Biochemist: The target is an archaeal thioredoxin-like fold domain-containing protein: MKIEVLVIGCAKCKRLERNIEQALQELGMEEEIERIEDIEEIKKRGTMRVPILYINGEMKAVGMVPSVEDIKAMLTSASG

The starting binder is a nanobody: EVQLVESGGGLVKPGGSLRLSCAASGFTLDGDNSFWFRQAPGKEREFVSAIFDDDGIHYADSVKGRFTISRDNAKNSLYLQMNSLRAEDTAVYYCVTVIGRSIDELEYWGQGTLVTVSS

Structural biologist: All structures and outcomes here are computed predictions, untested by experiment.

Biochemist: The first trial makes D53W and E107Q in the binder, numbering each chain sequentially. How do they alter the interaction?

Structural biologist: Asp53 in CDR2 rests against target Cys10 and Ala11, hydrogen-bonding to the latter's backbone. Glu107 in CDR3 bonds to target Thr47 and the Met48 backbone, and touches Arg49. The predicted interaction is diminished. No reliable pose emerges to explain why, and the starting sequence remains the working design.

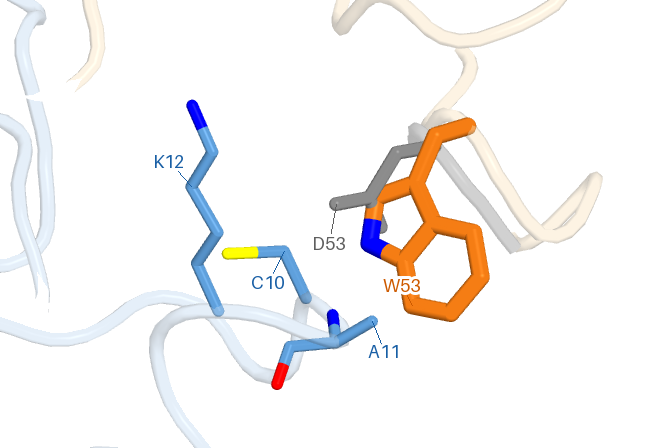
D53W is laid onto the earlier pose near target Cys10, Ala11 and Lys12, with the old side chain gray, the new one orange and target residues blue. Only one of the repeated predictions is pictured each time, with dashes for its possible hydrogen bonds; only those that persist from model to model count as bonds in the text.

Biochemist: Would N33W, H58Y, G100Q and E105W together count as affinity-maturing?

Structural biologist: Asn33 in CDR1 grazes target Ile8, Cys10 and Val50, and His58 in CDR2 leans on target Ile39. In CDR3, Gly100 brushes target Lys12, while Glu105 has no stable partner. No, the set erodes predicted affinity. The binder cannot be placed confidently; four larger side chains may crowd the interface.

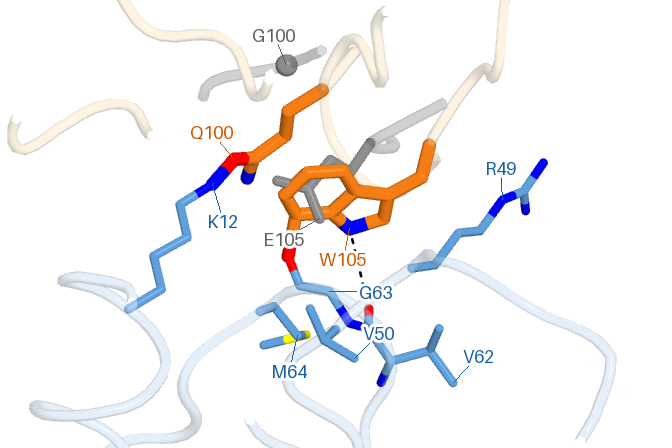
E105W and G100Q are shown with target Lys12, Arg49, Val50 and Gly63.

Biochemist: Does binding survive I57T intact?

Structural biologist: Ile57 in CDR2 makes no lasting target contact. Yes, predicted binding is intact, about level with before. Threonine finds no partner either, which probably explains the tolerance. The working design keeps isoleucine.

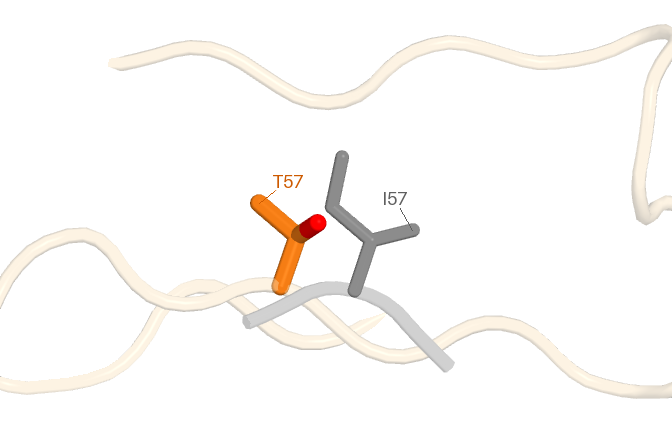
I57T is shown with no target residue close enough to draw.

Biochemist: I only have budget for variants that improve binding. Does H58K with E105S qualify?

Structural biologist: His58 sits against target Ile39, and binder Glu105 is unengaged. The pair qualifies: predicted binding goes up, and both mutations enter the working design. Lys58 keeps the Ile39 contact, the Ser105 backbone bonds to target Arg49, and binder Asp54 now touches target Ala11. A smaller residue at 105 may let CDR3 approach more closely, though neither mutation is tested alone.

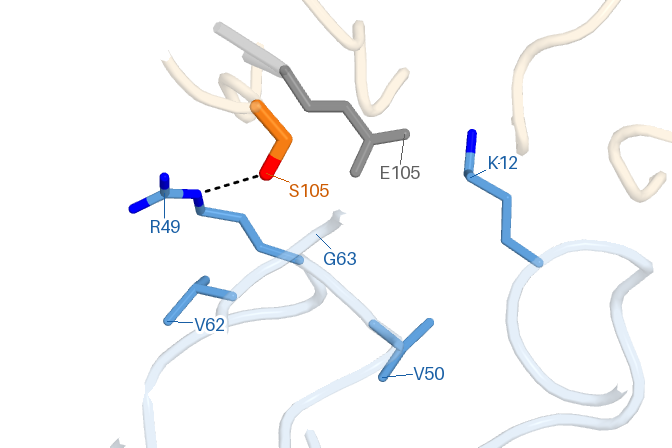
E105S is shown with target Arg49, Val62 and Gly63.

Biochemist: After D54I and S105G, how well does this binder bind?

Structural biologist: Asp54 in CDR2 touches target Ala11, and Ser105 has its backbone bond to target Arg49. The variant is expected to bind far less well and is dropped. It has no dependable pose, so contacts cannot say what removing either polar side chain costs.

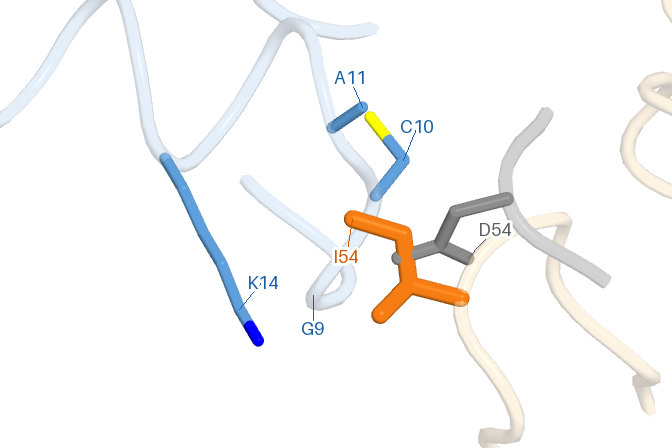
D54I is shown with target Gly9, Cys10, Ala11 and Lys14.

Biochemist: How does G100Y alter the interaction?

Structural biologist: Gly100 has no steady partner in the working design. The predicted interaction is greatly enhanced, and the mutation is carried forward. Tyr100 lies against target Lys12 and Gly63 and hydrogen-bonds to the Val50 backbone, while the backbone of binder Gly31 gains a bond to target Lys12. The ring probably fills space that glycine leaves empty, with the hydroxyl anchoring its tip.

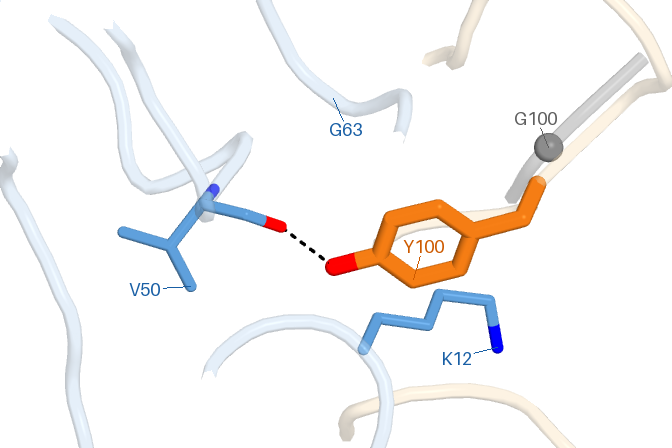
G100Y is shown with target Lys12, Val50 and Gly63.

Biochemist: Would D54S with S105G mature affinity?

Structural biologist: Asp54 touches target Ala11. Ser105 now bonds to target Arg49 through both backbone and side chain, and rests on Gly63. No, predicted affinity erodes sharply. Ser54 only skims target Gly9, Cys10 and Ala11. Gly105 makes backbone bonds to target Arg49, Val62 and Gly63, but has no hydroxyl to offer. That loss, a floppier loop or the lighter contact at 54 could be responsible.

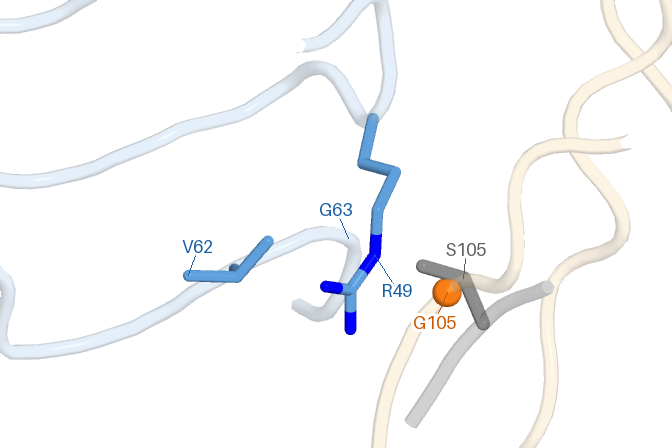
S105G is shown with target Arg49, Val62 and Gly63.

Biochemist: Does binding come through N33S intact?

Structural biologist: Asn33 now sits against target Cys10. No, modelled binding weakens greatly, so asparagine stays. The shorter serine hardly reaches Cys10, and binder Gly31 loses its bond to target Lys12. Asparagine may help hold CDR1 in position, which would explain why so small a change costs so much.

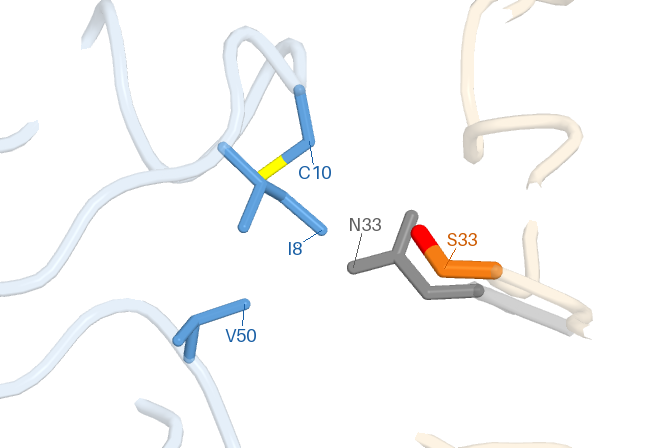
N33S is shown with target Ile8, Cys10 and Val50.

Biochemist: Does the combination of F52L, I99A, D104S and L106S qualify for my budget?

Structural biologist: Phe52 in CDR2 covers target Ile8, Gly9 and Cys10. In CDR3, Ile99 has no regular partner, Asp104 grazes target Gly63, and Leu106 grazes target Arg49. It qualifies: predicted binding rises, and all four join the working design.

Leu52 still meets target Ile8 and Cys10, and the three new CDR3 residues stay peripheral. Binder Asp53 gains contact with target Cys10, and binder Ser105 bonds to the target Gly63 backbone. Binder Lys58 shifts from target Ile39 to Ile8, while binder Asn33 loses its Cys10 contact. Smaller side chains may let the loops settle better, but no single mutation can take the credit.

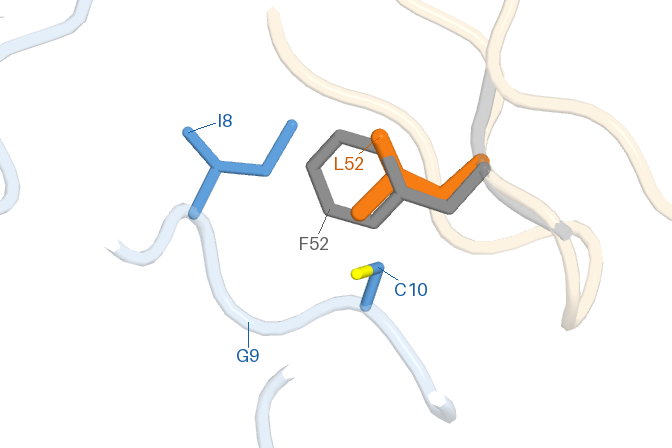
F52L is shown with target Ile8, Gly9 and Cys10.

Biochemist: How well does it bind after D54E and S105T?

Structural biologist: Asp54 now only brushes target Gly9, Ala11 and Lys14, while Ser105 bonds to target Arg49 and Gly63. The prediction is far weaker binding. Glu54 touches target Ala11, and Thr105 keeps the backbone bond to target Arg49 but lacks the side-chain one. Binder Gly31 and Asp53 both lose hydrogen bonds to target Lys12. Each mutation adds just one carbon, suggesting that at least one site has little room to spare.

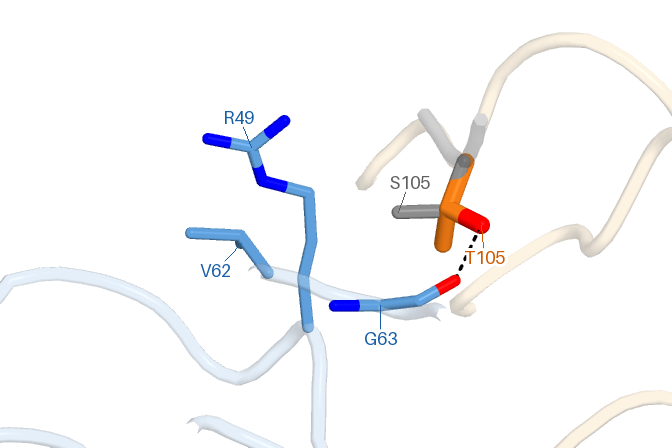
S105T is shown with target Arg49, Val62 and Gly63.

Biochemist: What does D54G alone do to the interaction?

Structural biologist: Asp54 has only those light contacts with target Gly9, Ala11 and Lys14. The computed interaction is diminished. Gly54 makes no steady contact, neighbouring Asp53 loses its packing against target Cys10, and binder Gly31 loses its bond to target Lys12. Position 54 may therefore help shape the loop, a job that flexible glycine could do less well.

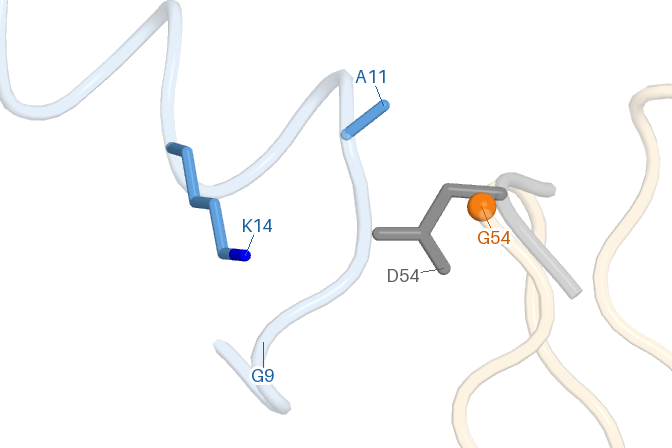
D54G is shown with target Gly9, Ala11 and Lys14.

Biochemist: Would you call D32T, V98T, Y100F and S106P an affinity-maturing set?

Structural biologist: Asp32 in CDR1 has no stable partner, and Val98 in CDR3 lies against target Met48 and Arg49. Tyr100 engages target Lys12, Val50 and Gly63, and Ser106 skims target Arg49. No, predicted affinity erodes badly. Phe100, lacking the hydroxyl, loses the Val50 bond and scarcely reaches Lys12. Thr98 adds a bond to the target Met48 backbone, Thr32 and Pro106 stay peripheral, and binder Ser105 loses its side-chain bond to target Arg49. The missing tyrosine hydroxyl is a plausible cause, though proline could also distort CDR3.

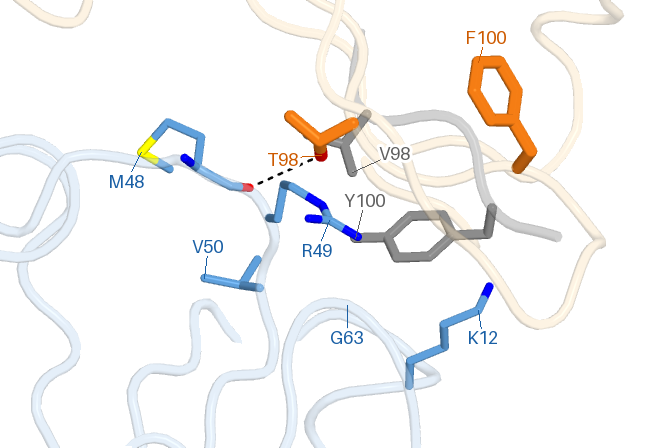
Y100F and V98T are shown with target Lys12, Met48, Arg49 and Val50.

Biochemist: Does binding survive D54Y, V98A, Y100K and S106T?

Structural biologist: Asp54 lightly meets target Gly9, Ala11 and Lys14, and binder Val98, Tyr100 and Ser106 start with the contacts just described. No, predicted binding weakens severely. Tyr54 rests on target Cys10 and Ala11, Ala98 loses target Met48, and Thr106 grazes target Thr47 and Arg49. Lys100 puts a positive charge beside target Lys12, whose salt bridge switches from binder Asp53 to Asp32. Binder Ser105 also loses both bonds to target Arg49. Charge repulsion and lost packing may both contribute.

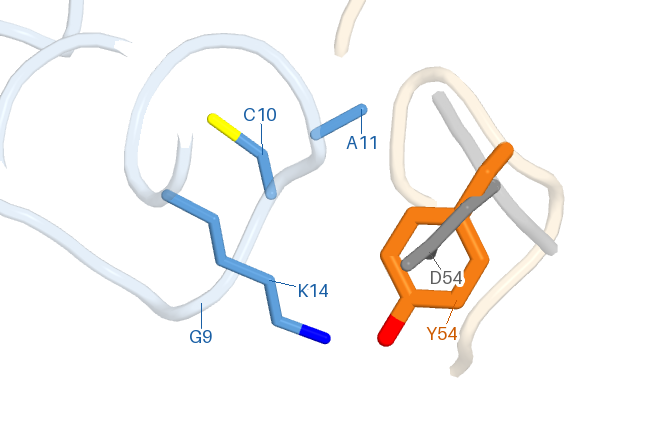
D54Y is shown with target Gly9, Cys10, Ala11 and Lys14.

Biochemist: If I pay only for improved binding, does D54N qualify?

Structural biologist: Again, Asp54 just brushes target Gly9, Ala11 and Lys14. It doesn't qualify; predicted binding is about flat, and aspartate stays. Asn54 bonds to the target Gly9 backbone and touches Cys10. Since asparagine has nearly aspartate's shape but is neutral, size and polarity seem to matter more here than charge.

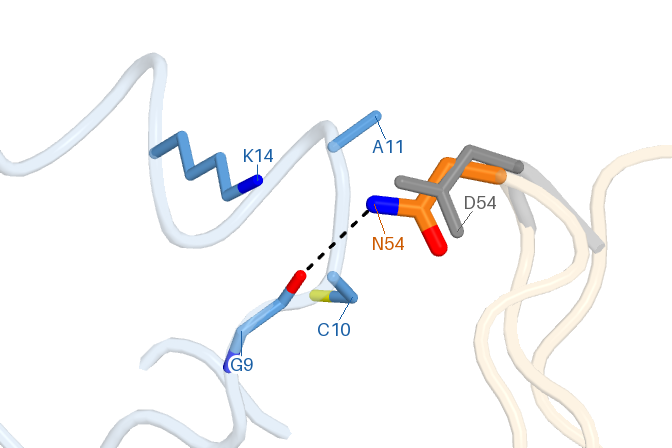
D54N is shown with target Gly9, Cys10, Ala11 and Lys14.

Biochemist: After D53Y, Y100E, S105E and S106E, how well does it bind?

Structural biologist: Asp53 touches target Cys10 and Ala11, bonds to the Ala11 and Lys12 backbones, and forms a salt bridge with Lys12. Tyr100 engages target Lys12, Val50 and Gly63. Ser105 holds target Arg49 and Gly63, with binder Ser106 grazing that arginine. Binding is expected to be far weaker. No trustworthy pose emerges, but added negative charge near these basic residues apparently cannot make up for replacing three well-connected side chains.

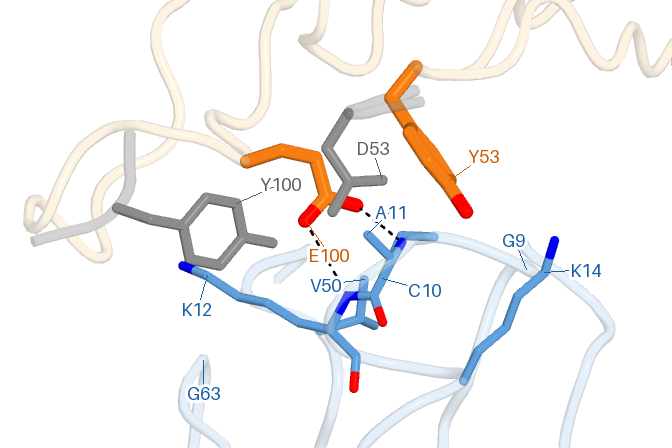
D53Y and Y100E are shown with target Cys10, Ala11, Lys12, Val50 and Gly63.

Biochemist: How do D54K and Y100F change the interaction?

Structural biologist: Asp54 skims target Gly9, Ala11 and Lys14, while Tyr100 lies against target Lys12 and Gly63 and bonds to Val50. The predicted interaction is greatly diminished. Lys54 touches target Ala11, and Phe100 retains only target Lys12. This again suggests that the hydroxyl matters, although a long, positive side chain at 54 may share the blame.

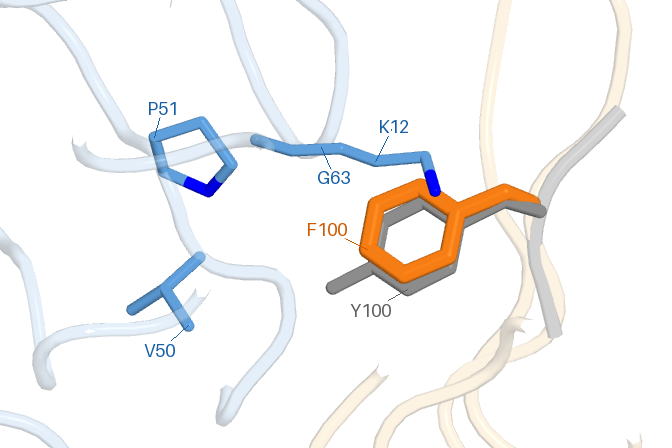
Y100F is shown with target Lys12, Val50, Pro51 and Gly63.

Biochemist: Which design comes out best overall?

Structural biologist: The working design from the ninth trial, carrying F52L, H58K, I99A, G100Y, D104S, E105S and L106S. It has a confidently modelled interface and is predicted to bind far better than the start: EVQLVESGGGLVKPGGSLRLSCAASGFTLDGDNSFWFRQAPGKEREFVSAILDDDGIKYADSVKGRFTISRDNAKNSLYLQMNSLRAEDTAVYYCVTVAYRSISSSEYWGQGTLVTVSS

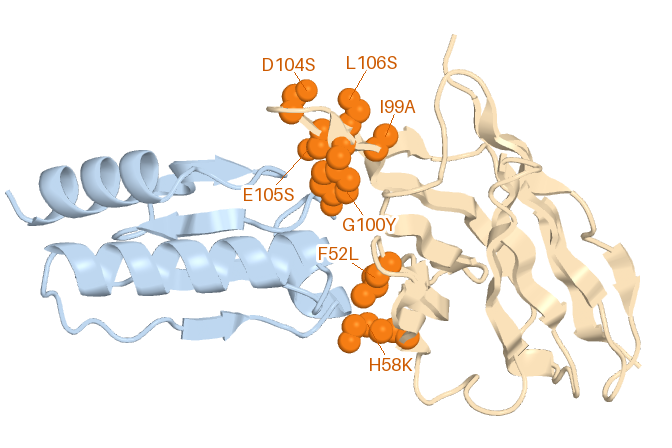
The final complex shows the target in pale blue and the binder in pale orange, with side chains that differ from the start as orange spheres.

Biochemist: So what does this target want from a binder?

Structural biologist: The predictions favor hydrophobic packing combined with hydrogen bonds to the target's loop backbone. Binder Phe35, Phe37, Phe47, Leu52 and Val98 together cover target Ile8, Ile39 and Met48, though the three phenylalanines are never varied. The clearest single gain is tyrosine at 100, whose ring and hydroxyl span target Lys12, Gly63 and Val50.

They also favor binder Asp53 at target Ala11 and Lys12, a small serine at 105 against target Arg49 and Gly63, Lys58 at target Ile8, and Glu107 at target Thr47 and Met48. Those preferences rest on contacts and combined mutations. Single mutations support asparagine at binder position 33 and aspartate or asparagine at 54, so even lightly engaged residues can matter.

The predictions argue against serine at 33 and glycine at 54. With less certainty about the individual cause, they also disfavor bulky aromatics at 53, replacing Ser105, and putting phenylalanine or a charged residue at 100.